Side-chain edits in a minibinder against S-adenosylmethionine decarboxylase proenzyme

The target is S-adenosylmethionine decarboxylase proenzyme from unclassified Gemmatimonadota.

Target sequence: MPSVSLEQLSADLDGIPADRLNDVQGLTGLLLAAANAAGLNPASPPAVKVGPRGVGAVLLCHGGHVLLHAVPDAGVCFVDVAGVGGVHAQRGLDVVTRRLGARQIRIDNRRRGPHTQPTTTSEGA

Starting minibinder sequence: MSADLKELLEFLELAASAEPGGGPVDEEVKEILKIFIGYAVSEVEKGFDVEEAIEEIKSFIRKYPKEMKEAAKEFLEEYKKQ

Folding the sequences together gives this model.
């Protein structure tokens, strides 16, 4: 029987110009572009919050999500792309990386679910 | 207006004039696509690659042809009022 799983890619992007991370409208459209590249279909409009820690934005998709937390003063953006049953998460991340002009990227990719073997992050480092 | 922006707007006019078949328009998807079109126009205005923007819109047309037609139409109507 096929098992159920979630594919999840988490990334730390740095070296990003602050003006890209302060462009809130641009960040919400970027989530849509990333979801499209990943093969995810939006279930609702992007939700966004601007606060003292930066900009948080999330796009809920059918069976997945794309989200980011941008910290303009640090030039950093944390990105998460995930989908049940598998998605092209790296394609989504590549869109974000290119459009933000990130200089460096750290990726952590996981397959999760009740039928997957547990791993530790130090094992994948 | 830059030549790249003119190209994108002309492509949006074509999308707004398409005749997709099918049933009713999903209004929420249409509104989501209007957000994306606005983003694409803004990015091209800033000098980002118009060919990439057009390919992204074509991808949405393949997924949501009815909604993209209406989104493009509404975007252009609003854009021309500015």
């Amino acid at each position: 029987m096929p098992s159920v799983s979630l594919e999840q890619l988490s990334a730390d992007l740095d070296g990003i110009p602050a003006d890209r991370l302060n462009d809130v409208q641009g960040l919400t459209g970027l989530l849509l572009a990333a979801a499209n590249a990943a093969g995810l279909n939006p279930a609702s409009p992007p939700a966004v919050k601007v606060g003292p820690r930066g900009v948080g934005a999330v796009l809920l998709c059918h069976g997945g999500h794309v989200l980011l937390h941008a910290v303009p003063d640090a030039g950093v953006c944390f990105v998460d792309v995930a989908g049940v049953g598998g998605v092209h998460a790296q394609r989504g991340l590549d869109v974000v990386t290119r459009r933000l002009g990130a200089r460096q990227i750290r990726i952590d990719n996981r397959r999760r679910g009740p039928h997957t073997q547990p791993t530790t992050t130090s094992e994948g480092a | 207006m830059s030549a790249d922006l003119k190209e994108l707007l002309e492509f949006l006019e074509l999308a707004a004039s398409a005749e997709p078949g099918g049933g009713p328009v999903d209004e929420e998807v249409k509104e989501i696509l209007k957000i994306f079109i606005g983003y694409a126009v803004s990015e091209v205005e800033k000098g980002f690659d118009v060919e990439e923007a057009i390919e992204e819109i074509k991808s949405f047309i393949r997924k949501y042809p009815k909604e993209m037609k209406e989104a493009a139409k509404e975007f252009l109507e609003e854009y021309k009022k500015q």

All structures and effects on binding described here come from computational prediction rather than laboratory measurement.

The first candidate, with phenylalanine in place of the binder's Ala53 and arginine in place of Lys63, both in helix 3, is expected to strengthen the complex greatly. Alanine has no stable contact, whereas the ring lies against target Arg99, as binder Glu52 now also does. Arg63 keeps lysine's hydrogen bond to target Asn36 and adds bonds to target Asn41 and the Leu40 backbone. Aromatic rings suit arginine, and a guanidinium group can serve several acceptors, so both edits may contribute. This becomes the working design.

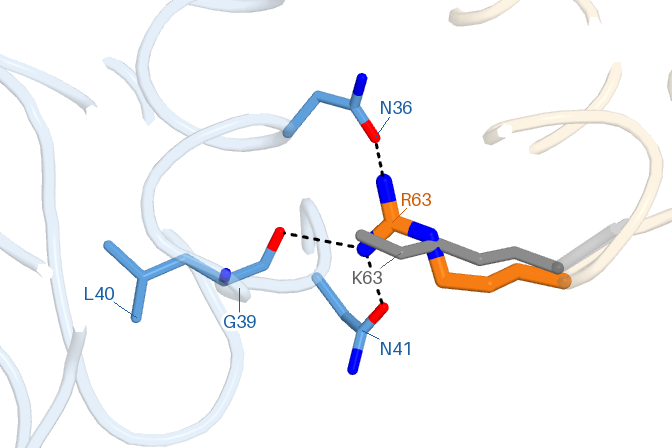
Arginine in place of Lys63 near target Asn36, Leu40 and Asn41, with the old side chain gray, the new one orange and target residues blue. The close-ups each come from a single predicted structure, whose polar contacts are dashed; the discussion ignores those that don't recur across predictions.

The variant with tryptophan in place of Ile35 and asparagine in place of Ser59 is predicted to bind far worse than the working design. Ile35, in helix 2, rests on target Leu32, and Ser59 hydrogen-bonds to target Asn36. The variant has no reliable placement on the target, so crowding by tryptophan is only a conjecture.

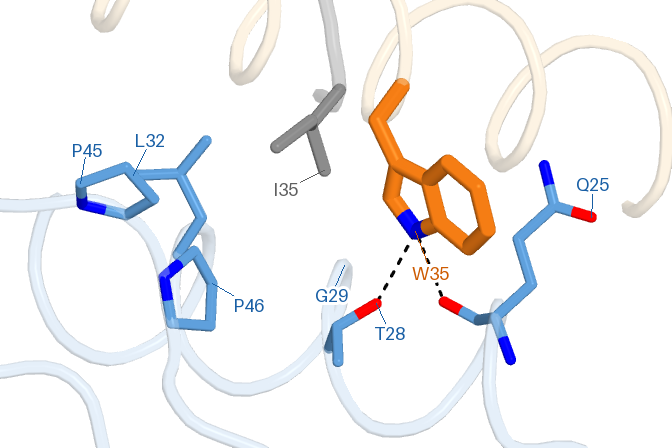
Tryptophan in place of Ile35, near target Gly29, Leu32 and Pro45.

For leucine in place of Phe53 and lysine in place of Arg63, the prediction is weaker binding. Leucine only grazes target Arg99, and lysine bonds to target Asn36 and Asn41 but misses the Leu40 backbone. Either loss could matter.

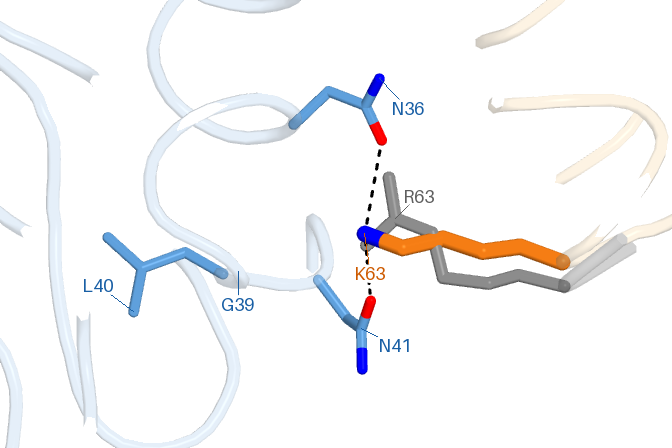
Lysine in place of Arg63, near target Asn36, Leu40 and Asn41.

With serine in place of both Glu52 and Phe53, modelled binding suffers greatly. The salt bridges to target Arg98 and Arg99 disappear along with the ring's contact. Serine appears too short for these arginines and offers no opposing charge.

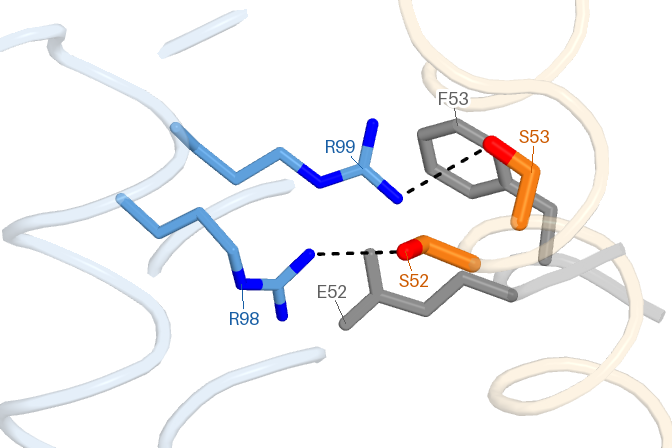
Serine in place of Glu52 and Phe53, beside target Arg98 and Arg99.

Glutamate in place of Leu14 and phenylalanine in place of Tyr79 are expected to leave the complex about as stable. These positions, in helices 1 and 4, have no lasting target contact before or after. Neither edit is kept.

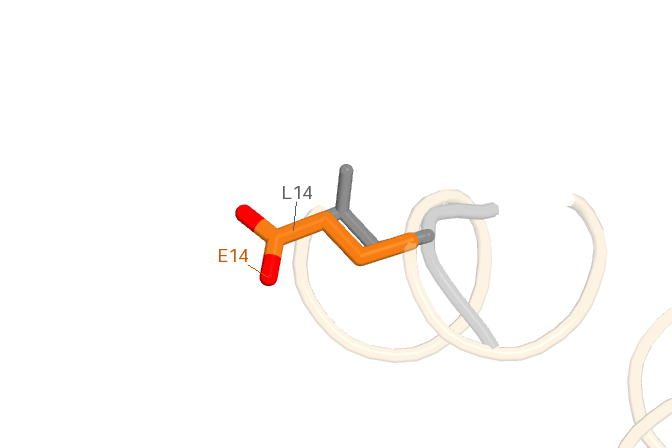
Glutamate in place of Leu14, with no target residue close enough to draw.

The candidate with tyrosine in place of Phe53 and serine in place of Tyr64 is predicted to bind much more weakly. Tyr53 still lies against target Arg99, although binder Glu52 stops packing there. In the loop after helix 3, serine loses the hydrogen bond that Tyr64 makes to target Asn41, a plausible but unisolated cause.

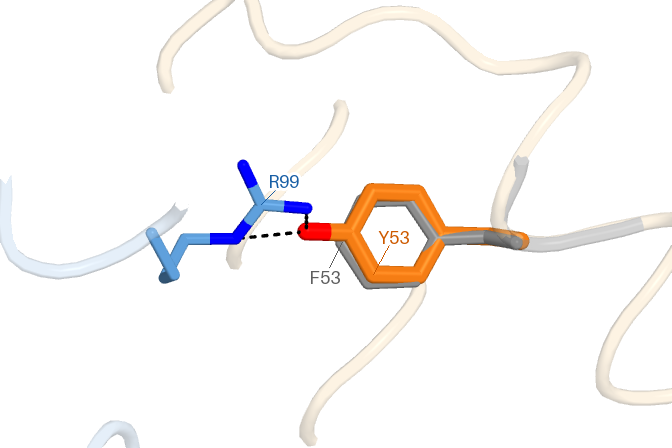
Tyrosine in place of Phe53, beside target Arg99.

For proline in place of Gly38 and phenylalanine in place of Tyr79, the prediction is essentially no difference. In helix 2, Gly38's marginal contact with target Gln25 vanishes and binder Glu31 gains one with target Pro45, while binder Glu52 stops packing against target Arg99. Proline often disturbs helices, and the contacts do not explain its tolerance here. The working design stands.

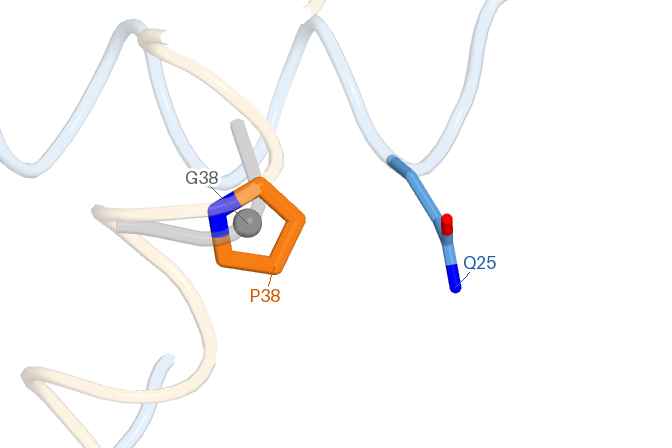
Proline in place of Gly38, near target Gln25.

With tyrosine in place of Ile32 and glutamine in place of Phe36, predicted binding falls sharply, and no dependable complex emerges. In the working design, these helix 2 residues cover a largely nonpolar patch: Ile32 meets target Leu32, Pro42, Ser44 and Pro45, and Phe36 meets target Leu32 and Ala33. Tyrosine may be too bulky at the first site, or glutamine too polar at the second.

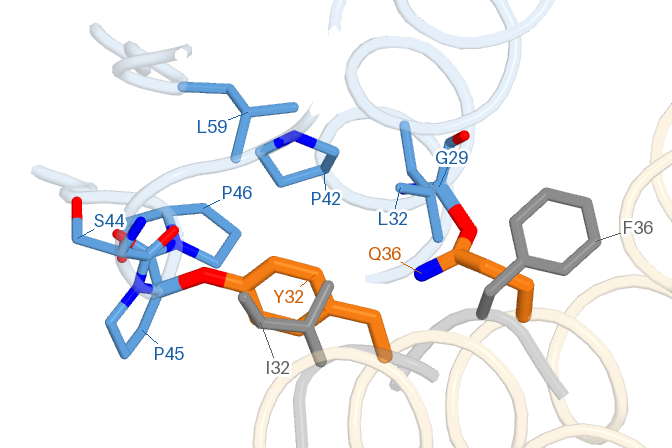
Tyrosine in place of Ile32 and glutamine in place of Phe36, near target Leu32, Pro42 and Pro45.

Tryptophan in place of Glu52 and serine in place of Phe60 are expected to weaken the complex severely. The edits remove the charge that pairs with target Arg98 and Arg99 and the helix 3 ring that covers target Asn36. The variant's position is uncertain, so its new contacts cannot be read.

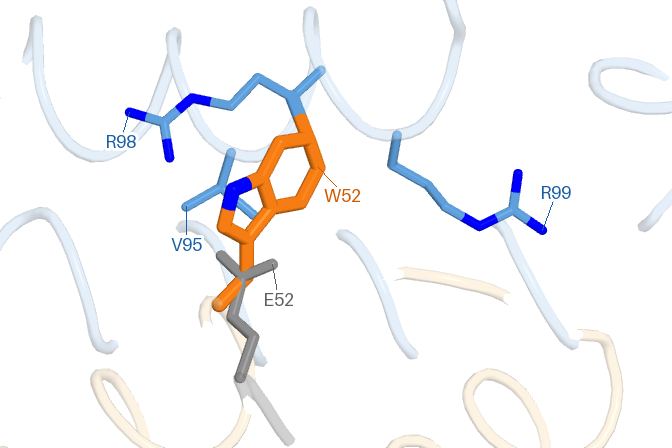
Tryptophan in place of Glu52, near target Val95, Arg98 and Arg99.

The variant with valine in place of Ile32 and glutamine in place of Phe60 is predicted to bind far worse, and it too lacks a credible bound arrangement. Valine may underfill the space beside target Leu32 and Pro45, while glutamine gives up the broad ring face against target Asn36.

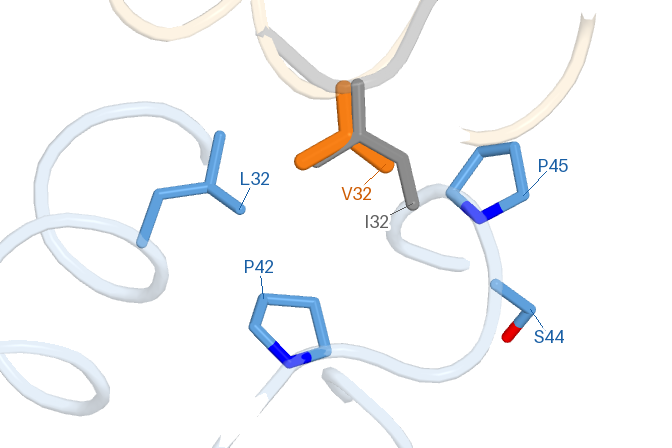
Valine in place of Ile32, near target Leu32, Pro42, Ser44 and Pro45.

For alanine in place of Phe53 and phenylalanine in place of Tyr79, the prediction is much weaker binding. Alanine makes no lasting contact with target Arg99, and binder Glu52 loses its packing there. Since the edit at position 79 is tolerated in other candidates, the missing ring at 53 is the likely cause.

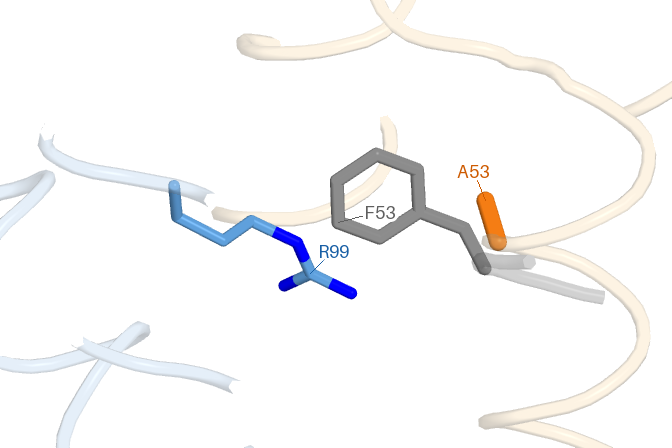
Alanine in place of Phe53, near target Arg99.

With methionine in place of Phe60 and isoleucine in place of Tyr64, computed binding suffers heavily. Methionine preserves the contact with target Asn36, but isoleucine's side chain cannot hydrogen-bond to target Asn41. That suggests a cost at position 64, though methionine may also be a poor substitute for a ring.

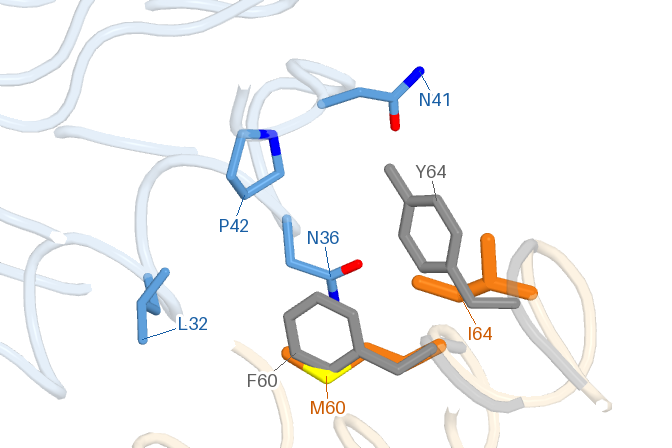
Methionine in place of Phe60 and isoleucine in place of Tyr64, near target Asn36 and Asn41.

Threonine in place of Val29 and proline in place of Gly38 are expected to leave binding about unchanged. Neither valine nor threonine engages the target steadily from this part of helix 2, and position 38 still just brushes target Gln25. Binder Glu52 again loses its packing against target Arg99, which suggests that this contact alone matters little. The edits are not carried forward.

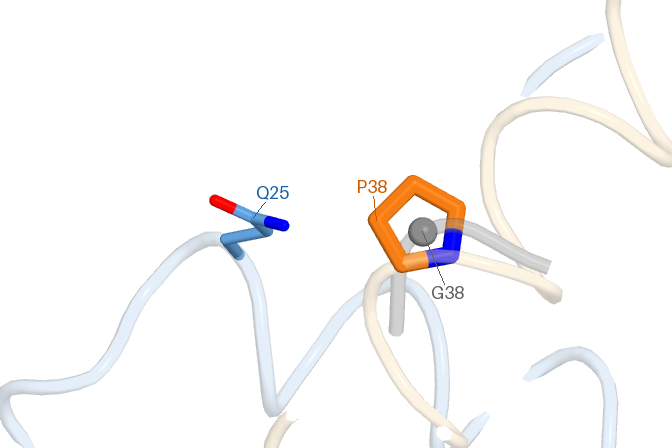
Proline in place of Gly38, beside target Gln25.

The candidate with tryptophan in place of Ile32 and leucine in place of Tyr64 is predicted to bind far more weakly, and it cannot be placed with confidence. The indole may overfill the site around target Leu32 and Pro42, and leucine has no polar group for target Asn41.

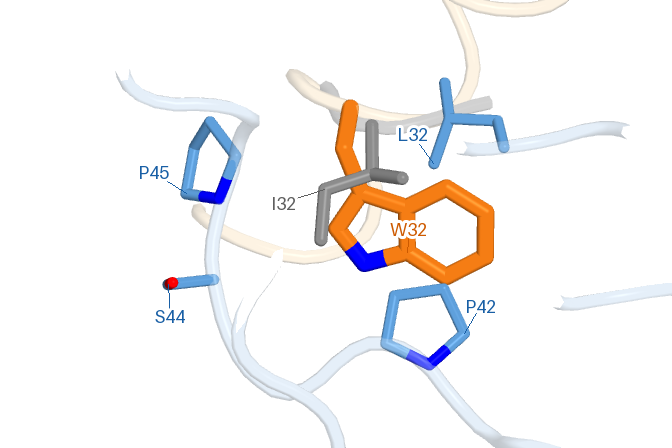
Tryptophan in place of Ile32, with the variant laid onto the working design's pose near target Leu32, Pro42, Ser44 and Pro45.

For methionine in place of Val29 and tyrosine in place of Phe36, the prediction is stronger binding. The longer, flexible methionine reaches target Pro42, while tyrosine retains the ring's contacts with target Leu32 and Ala33. Wider coverage of the nonpolar patch is a reasonable explanation, although neither edit is tested alone. Both enter the working design.

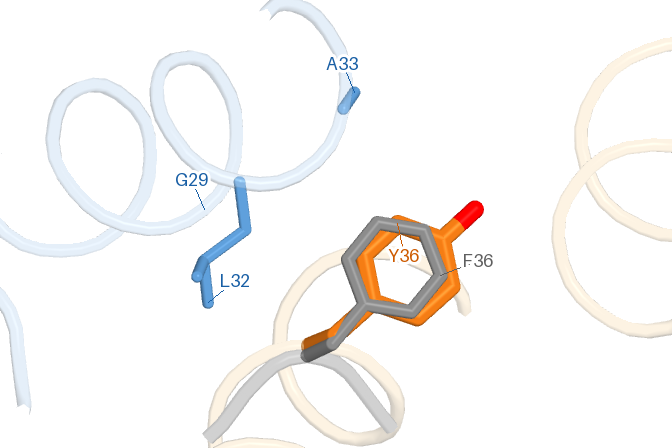
Tyrosine in place of Phe36, near target Gly29, Leu32 and Ala33.

With glycine in place of Phe48 and glutamine in place of Tyr64, modelled binding drops far below that of the new working design. Glutamine keeps the hydrogen bond to target Asn41, but glycine removes the loop's ring from target Arg20 and may loosen the backbone. Binder Met29 and Ser59 also lose their contacts with target Pro42 and Asn36, respectively. New contacts from binder Glu31 to target Pro45 and from binder Tyr36 to target Asn36 apparently do not compensate.

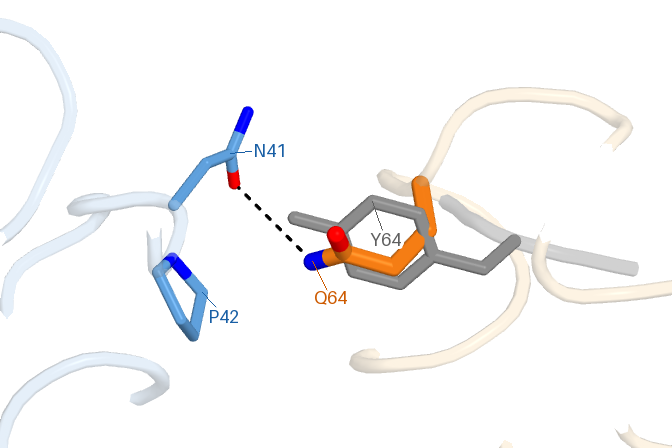
Glutamine in place of Tyr64, near target Asn41 and Pro42.

Tyrosine in place of Glu43 and valine in place of Glu56 are expected to weaken the complex greatly. These glutamates, in helices 2 and 3, form salt bridges with target Arg20 and Arg99, respectively. Tyrosine instead rests against target Gly26 and Arg99, valine scarcely reaches target Asn36, and binder Phe48 leaves target Arg20. The lost pairings seem to outweigh both the new packing and the relief of like charges near target Asp23 and Arg20.

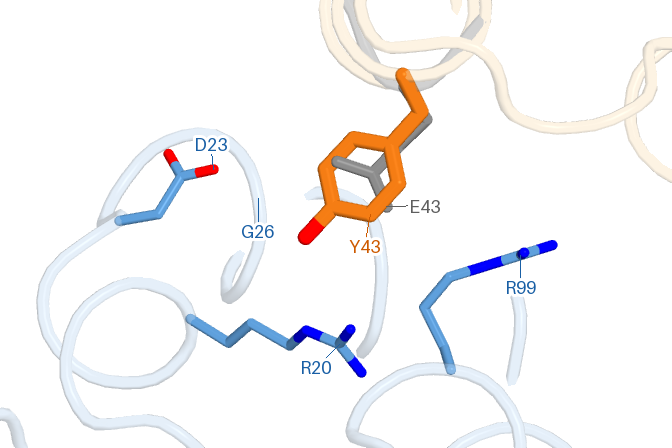
Tyrosine in place of Glu43, near target Arg20, Asp23, Gly26 and Arg99.

The variant with serine in place of Tyr39 and glutamine in place of Phe53 is predicted to bind more weakly. Tyr39, in helix 2, lies across target Gly26, Gly29 and Leu30 and hydrogen-bonds to target Arg99. Serine bonds instead to the backbone of target Gln25, a residue that binder Gly38 and Ser42 now also engage. Gln53 hardly meets target Arg99, and binder Glu28 and Tyr36 lose contacts with target Pro45 and Ala33. The new polar contacts seem insufficient to replace the rings.

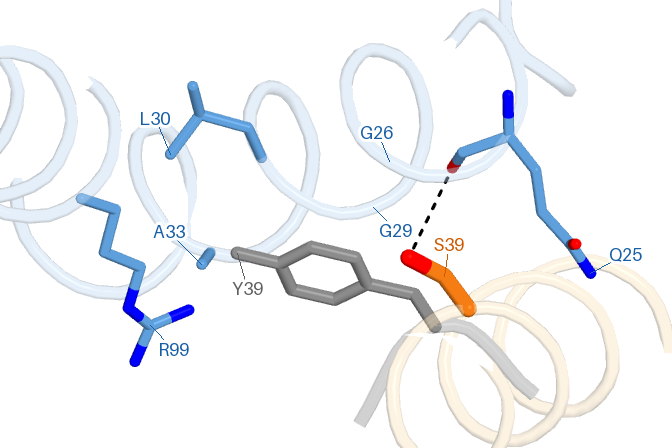
Serine in place of Tyr39, near target Gln25, Gly26, Gly29, Leu30 and Arg99.

The best design overall carries methionine in place of Val29, tyrosine in place of Phe36, phenylalanine in place of Ala53 and arginine in place of Lys63. It is predicted to bind far better than the starting design, with a confidently modelled interface.

Final sequence: MSADLKELLEFLELAASAEPGGGPVDEEMKEILKIYIGYAVSEVEKGFDVEEFIEEIKSFIRRYPKEMKEAAKEFLEEYKKQ

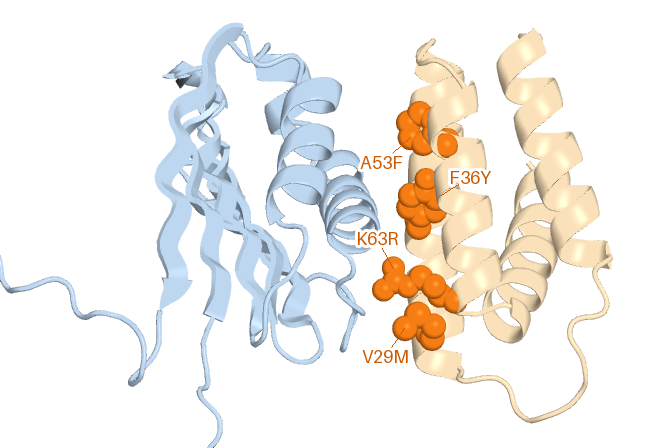
The whole final complex, with the target pale blue, the binder pale orange and side chains that differ from the start as orange spheres.

Against this target, the predictions favor nonpolar coverage of target Leu32, Ala33, Pro42 and Pro45, supplied by isoleucines at binder positions 32 and 35, a long side chain at 29 and an aromatic ring at 36. Around the target's arginines they favor acids together with rings: binder Glu52, Glu56, Phe53 and Tyr39 at target Arg99, with Glu52 also reaching target Arg98, and binder Glu43 and Phe48 at target Arg20. Along target Asn36, Leu40 and Asn41, they favor the packing of binder Phe60 and the hydrogen bonds of Ser59, Arg63 and Tyr64.

The predictions disfavor resizing binder Ile32, enlarging Ile35, removing the salt-bridging glutamates, or exchanging interface rings for smaller or nonaromatic side chains, while the edits tried at binder positions 14, 38 and 79 offer no evident gain. Because every candidate pairs its edits, these preferences remain inferences, with phenylalanine at position 53 the best supported.